Substitutions in a minibinder against a Lachnospiraceae DUF4268 protein

The target was a DUF4268 domain-containing protein from Lachnospiraceae.

Target sequence: MTLSIGSSACYISLSQIRKYGHVIVEWYISDDKDLYHKFFDNKDAIETEMGVQLEWNELPEKKASRILVCKDVDFDNKEKWSEQFDWMMDMAMKMKKAFKKYL

Starting binder sequence: EDLEIIIKIKKSKGIVTIEITIKKDGKTKRKRITMPSKSDESTFKKKFKKFIKFLKDVDIEVDIEYFFKIFVFLIKLLKTD

A model of the two together, with the target as the first chain:
Amino acid sequence: MTLSIGSSACYISLSQIRKYGHVIVEWYISDDKDLYHKFFDNKDAIETEMGVQLEWNELPEKKASRILVCKDVDFDNKEKWSEQFDWMMDMAMKMKKAFKKYL
Amino acid sequence: EDLEIIIKIKKSKGIVTIEITIKKDGKTKRKRITMPSKSDESTFKKKFKKFIKFLKDVDIEVDIEYFFKIFVFLIKLLKTD
């Protein structure tokens, strides 16, 4: 595992936002714009490996940068919770594998 | 109605850190749980109990089986090299 050992600035974040009906899987960079730009320079390769398009947010006015993928969900439908979990797991594993290459 | 659950995970120097942020009705509550990356089952269960207690203390309706799956997944995600 090189994700956490290679950089203390990076987290994988799983978010559930009931108000907007979103589940979000995010590569969170707490305070390292140079590392953000290194990932961004490899955007096409990362997205190709993951098989999805990501939302790339440098956030120059904030310390953190956020690279994420979002899924619309109905949190009141418990029958869909397993699907939401599976999607989160798939995206998190893909993010770890893809971003780890550029740490 | 206004509920956000944010779980951030990382591993550094053999320590797994899980940060849970709950934003509910304009209030933010945060909990940090740490454990060795090679924790035994007893340590894992103890930390999971702290996770569940925090959710209950901030008045989150808890499906224990669902959150157990999330917690197990987070640990598995960080164990792989």

All structures and binding outcomes here were computational predictions, and none was measured.

The first mutant carried p.Lys10Arg, in the binder's first strand. Lys10 had hydrogen-bonded to the target's Ser8 backbone and to its Tyr11, against which it also lay. The substitution was predicted to be harmless but no help, and was not kept. Arginine held the Tyr11 contacts without the Ser8 bond, so another long, basic side chain apparently sufficed.

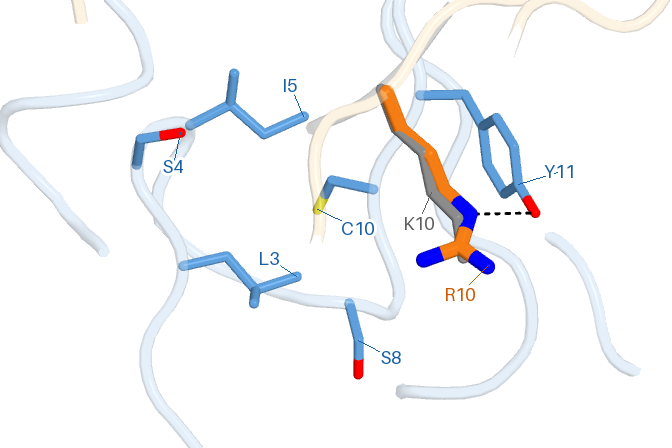
p.Lys10Arg near target Ser8, Cys10 and Tyr11, with the old side chain gray, the new one orange and target residues blue. The close-ups each come from a single predicted structure, whose polar contacts are dashed; only those that persist from model to model count as bonds in the text.

In the same strand, p.Ile6Thr replaced a residue that only grazed target Ser13, Leu14 and Ser15. It was expected to enhance affinity, and the mutant became the best design so far. Thr6 hydrogen-bonded to Ser15, and binder Asp2 came to rest against target Lys19. Threonine kept the branched shape that suits a strand, and its hydroxyl probably made a better neighbor for serine.

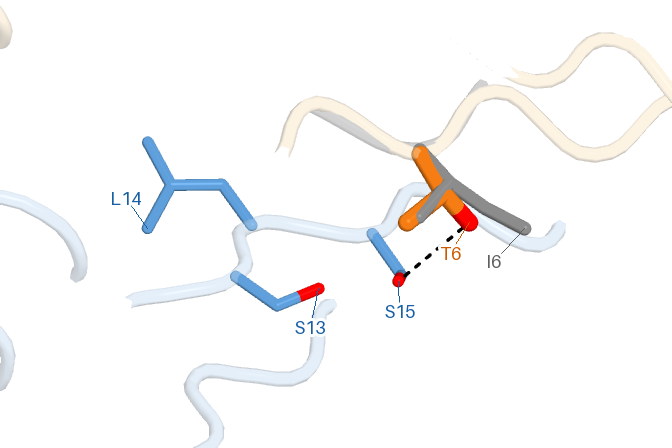
p.Ile6Thr with target Ser13, Leu14 and Ser15.

The substitution p.Ile70Gln fell in the binder's second helix, where isoleucine leaned on target Phe85. The mutant scored below the best design so far and was dropped. Gln70 still touched Phe85, but binder Phe73 lost target Met93, and binder Asp81 lost a hydrogen bond to target Lys100. In these surroundings, the amide seemed to find no polar partner to offset its burial.

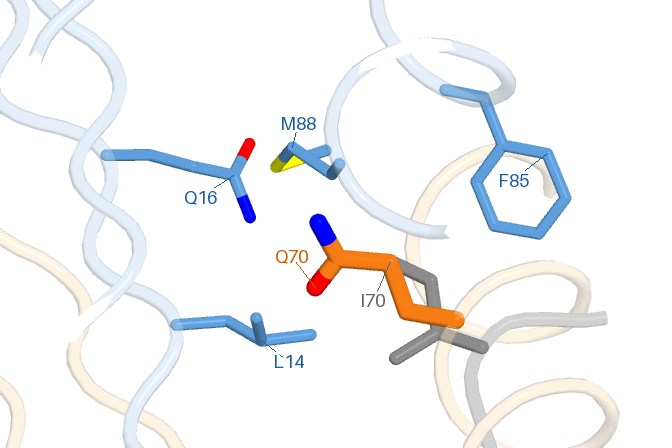
p.Ile70Gln with target Leu14, Gln16, Phe85 and Met88.

Farther along that helix, p.Leu77Val shortened a side chain nestled among target Ile12, Ala92, Met93 and Lys96. It was predicted to weaken binding and was discarded. Valine kept Met93 and the backbone hydrogen bond to Lys96 but no longer reached Ile12 or Ala92, probably leaving this largely nonpolar pocket underfilled.

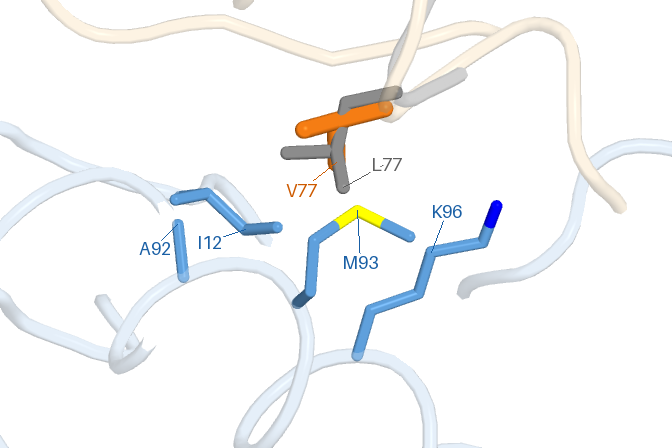
p.Leu77Val with target Ile12, Ala92, Met93 and Lys96.

In the binder's second strand, p.Glu19Ser replaced a glutamate that lay against target Tyr11 and hydrogen-bonded to it. This mutant was expected to be a weaker binder and was set aside. Serine scarcely met the tyrosine, and was presumably too short to make the bond.

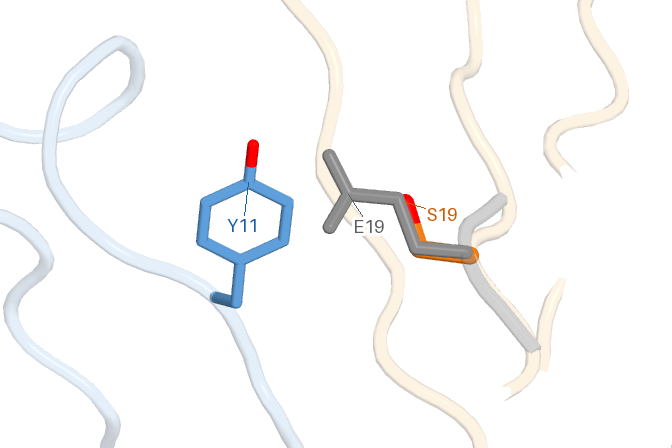
p.Glu19Ser with target Tyr11.

The substitution p.Leu78Lys altered a second-helix residue that had no consistent contact with the target. It was predicted to be very harmful and was rejected. The mutant could not be placed reliably on the target, so contacts offered no explanation. Leu78 may have supported the binder's own core, where a charge would be costly.

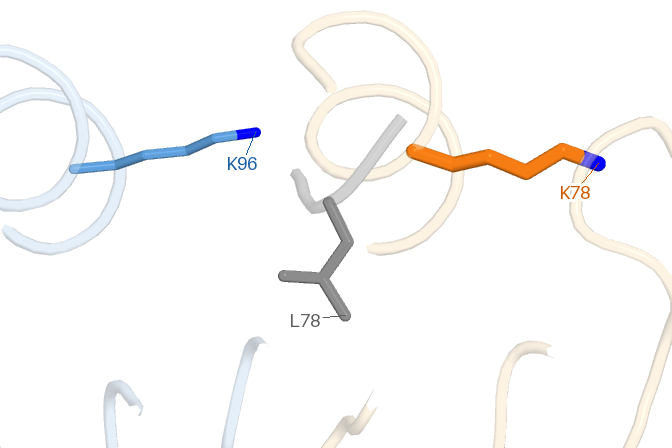
p.Leu78Lys with target Lys96.

With p.Tyr66Ile, the second helix gave up a tyrosine that hydrogen-bonded to target Gln16 and rested on target Phe85. The mutant scored far below the best design so far and went no further. Ile66 touched Trp81 and Phe85 but lost the Gln16 bond, and the binder shifted. Binder Glu61 gained a salt bridge to target Lys78, while binder Lys8 left target Ser13 and Tyr28. The large polar ring may have helped seat the whole binder.

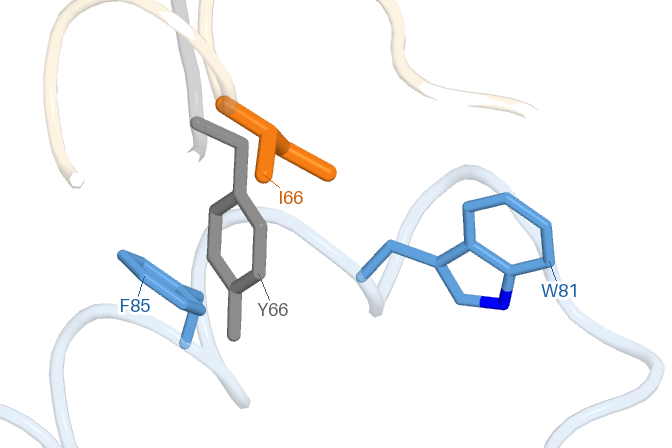
p.Tyr66Ile with target Trp81 and Phe85, the old binder overlaid on the new pose.

At the binder's N-terminus, p.Glu1Ala removed a glutamate that only brushed target Lys19. Predicted affinity was essentially unchanged, and the substitution was not adopted. Ala1 formed a backbone hydrogen bond with Lys19, while binder Asp2 and Asp81 lost their contacts with target Lys19 and Lys100. These small changes at the edges may have cancelled out.

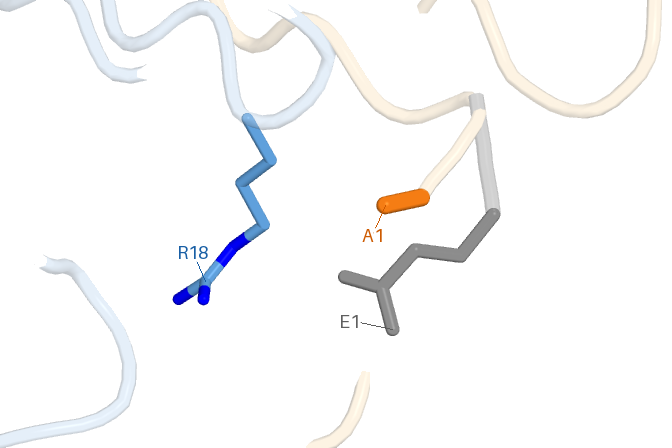
p.Glu1Ala with target Arg18.

The substitution p.Phe73Ile took a ring out of the second helix, where it had lain against target Met89, Ala92 and Met93. It was predicted to strengthen binding, and this mutant became the best design so far. Ile73 touched Leu14, Met88 and Met89. Binder Tyr66 gained packing against target Gln16 and Gln84, and binder Ile70 against Met88, although binder Leu74 lost Leu14. The smaller side chain probably let the helix settle more snugly between the target's strand and helix.

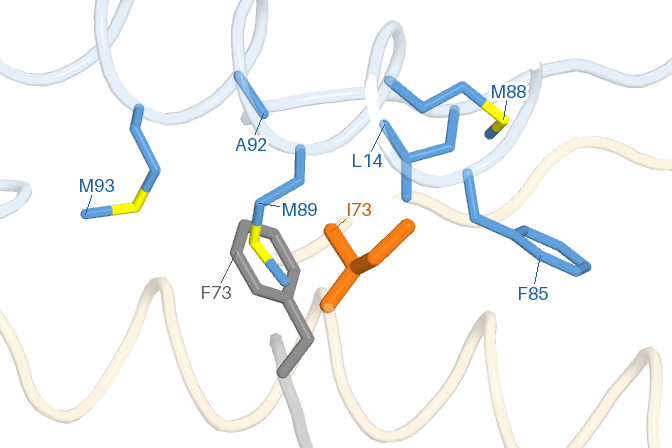
p.Phe73Ile with target Leu14, Phe85, Met88, Met89, Ala92 and Met93.

At the same position, p.Ile73Val trimmed the isoleucine that now met target Leu14, Met88 and Met89. This was expected to reduce affinity sharply, and isoleucine stayed. Valine reached only Met89, and binder Tyr66 lost its packing on target Gln84. The site seemed to need an intermediate size, with phenylalanine too bulky and valine too short.

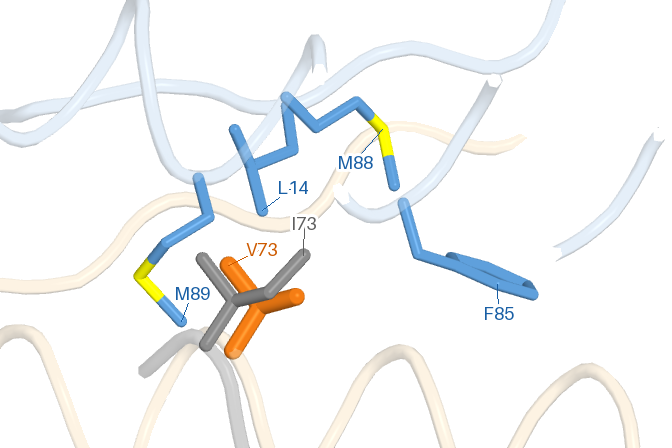
p.Ile73Val with target Leu14, Phe85, Met88 and Met89.

Back in the first strand, p.Lys8Gly removed a side chain lying across target Tyr11, Ser13 and Tyr28. The mutant was expected to be a much weaker binder and was abandoned. Glycine made only glancing contact, binder Ile9 lost its packing on target Ile12, and binder Lys10 and Glu19 lost their hydrogen bonds to Tyr11. Glycine probably both uncovered the tyrosines and loosened the strand.

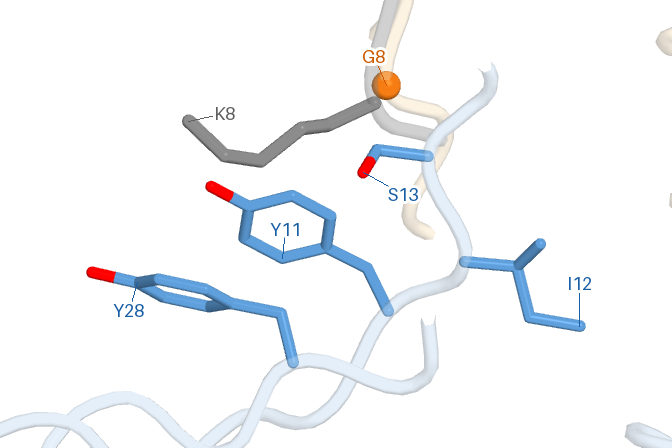
p.Lys8Gly with target Tyr11, Ile12, Ser13 and Tyr28.

The substitution p.Tyr66Gln replaced the tyrosine, which by then touched target Gln16, Trp81, Gln84 and Phe85 and hydrogen-bonded to Gln84. It was predicted to weaken binding greatly and was not kept. Gln66 retained only Trp81, and binder Lys10 and Glu19 again lost their bonds to target Tyr11. A flexible polar side chain apparently could not stand in for the ring.

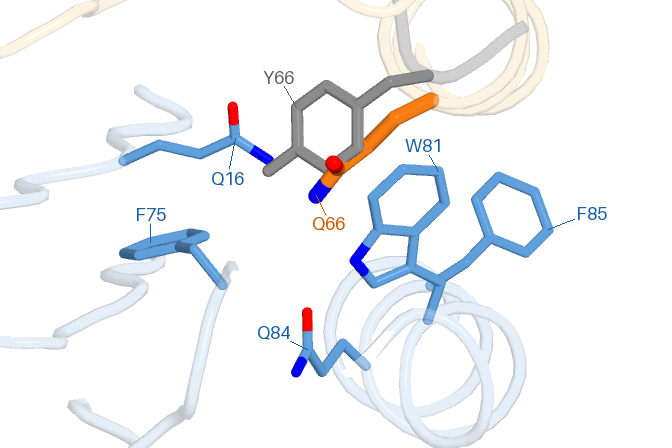
p.Tyr66Gln with target Gln16, Phe75, Trp81, Gln84 and Phe85.

At the binder's C-terminus, p.Asp81Asn neutralized the side chain of a residue with a backbone hydrogen bond to target Lys100. The mutant scored level with the best design so far, which stayed in place. Asn81 made the same bond, suggesting that the side-chain charge mattered little.

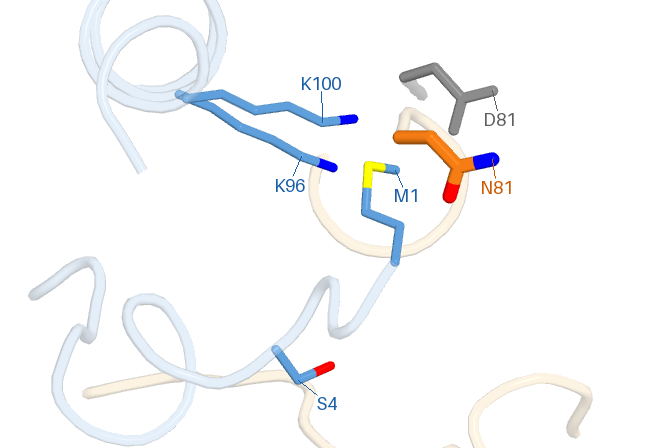
p.Asp81Asn with target Met1, Ser4, Lys96 and Lys100.

With p.Tyr66Phe, only the hydroxyl was removed from the residue that bonded to target Gln84 and packed among Gln16, Trp81 and Phe85. The substitution was predicted to be harmful and was dropped. Phe66 kept that packing but lost Gln84. Since the penalty was milder than with isoleucine or glutamine, the ring probably did much of the work, with the hydroxyl adding to it.

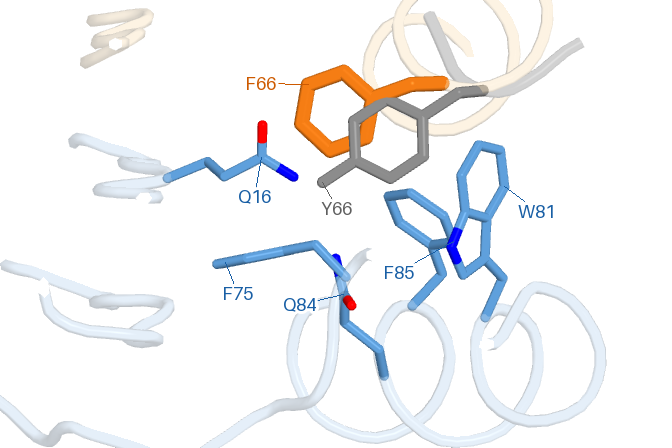
p.Tyr66Phe with target Gln16, Phe75, Trp81, Gln84 and Phe85.

The substitution p.Ile70Gln was then tried with Ile73 present in the binder and Ile70 resting on target Phe85 and Met88. It was expected to enhance affinity and was carried forward in the best design so far. Gln70 lay against Leu14, Gln16 and Met88 and hydrogen-bonded to Gln16. Binder Tyr66 also reached target Phe75, although binder Lys10 and Glu19 lost their bonds to target Tyr11. This substitution had scored lower alongside Phe73, so the repacking around Ile73 probably brought a polar partner within the amide's reach.

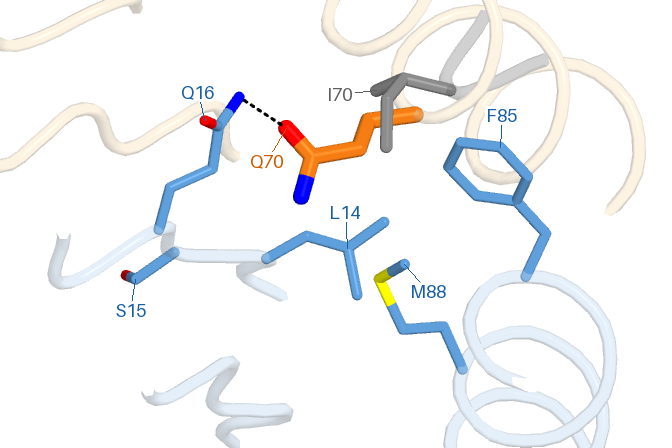
p.Ile70Gln with target Leu14, Ser15, Gln16, Phe85 and Met88.

In the first strand, p.Lys10Val replaced the lysine that lay on target Tyr11 and bonded to the target's Ser8 backbone. The mutant scored far below the best design so far and was discarded. Valine touched only Tyr11, binder Lys8 lost target Ser13 and Tyr28, and binder Ser12 lost target Ser8. Arginine had earlier given up the Ser8 bond without penalty, so the likelier cause was the loss of a long, basic side chain.

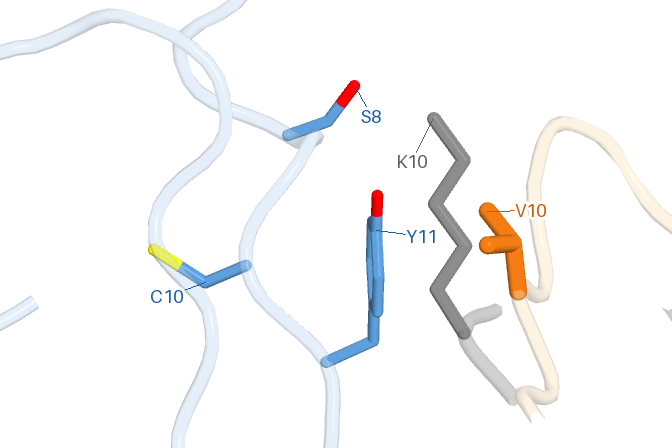
p.Lys10Val with target Ser8, Cys10 and Tyr11.

The best design overall combined p.Ile6Thr, p.Phe73Ile and p.Ile70Gln. It scored far above the starting design, and its interface was predicted with confidence.

Final binder sequence: EDLEITIKIKKSKGIVTIEITIKKDGKTKRKRITMPSKSDESTFKKKFKKFIKFLKDVDIEVDIEYFFKQFVILIKLLKTD

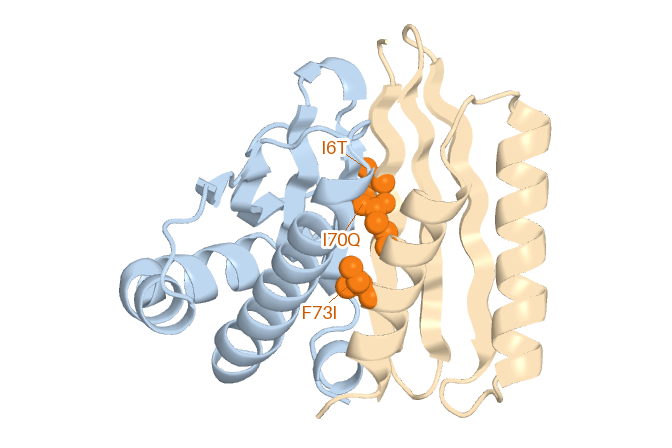
The final complex, with the target pale blue, the binder pale orange and the substituted side chains as orange spheres.

Overall, the predictions favored a binder whose first strand paired, through the backbones of Leu3, Ile5, Ile7 and Ile9, with the target's stretch from Ile12 to Arg18. On that binder strand, they favored threonine at 6 facing target Ser15, lysine at 8 across target Tyr11 and Tyr28, and lysine or arginine at 10. Binder position 19 did better with glutamate than serine, although its bond to Tyr11 did not persist.

On the binder's second helix, the predictions favored tyrosine at 66 by target Trp81, Gln84 and Phe85, isoleucine at 73 by target Leu14 and Met89, and leucine at 77 by target Ile12 and Ala92. Glutamine at 70, bonding to target Gln16, helped only once Ile73 was present. The binder's terminal residues tolerated the changes tried. The predictions argued against glycine at 8, valine at 10, 73 or 77, losing the ring or hydroxyl at 66, and lysine at 78, even though Leu78 lay outside the interface.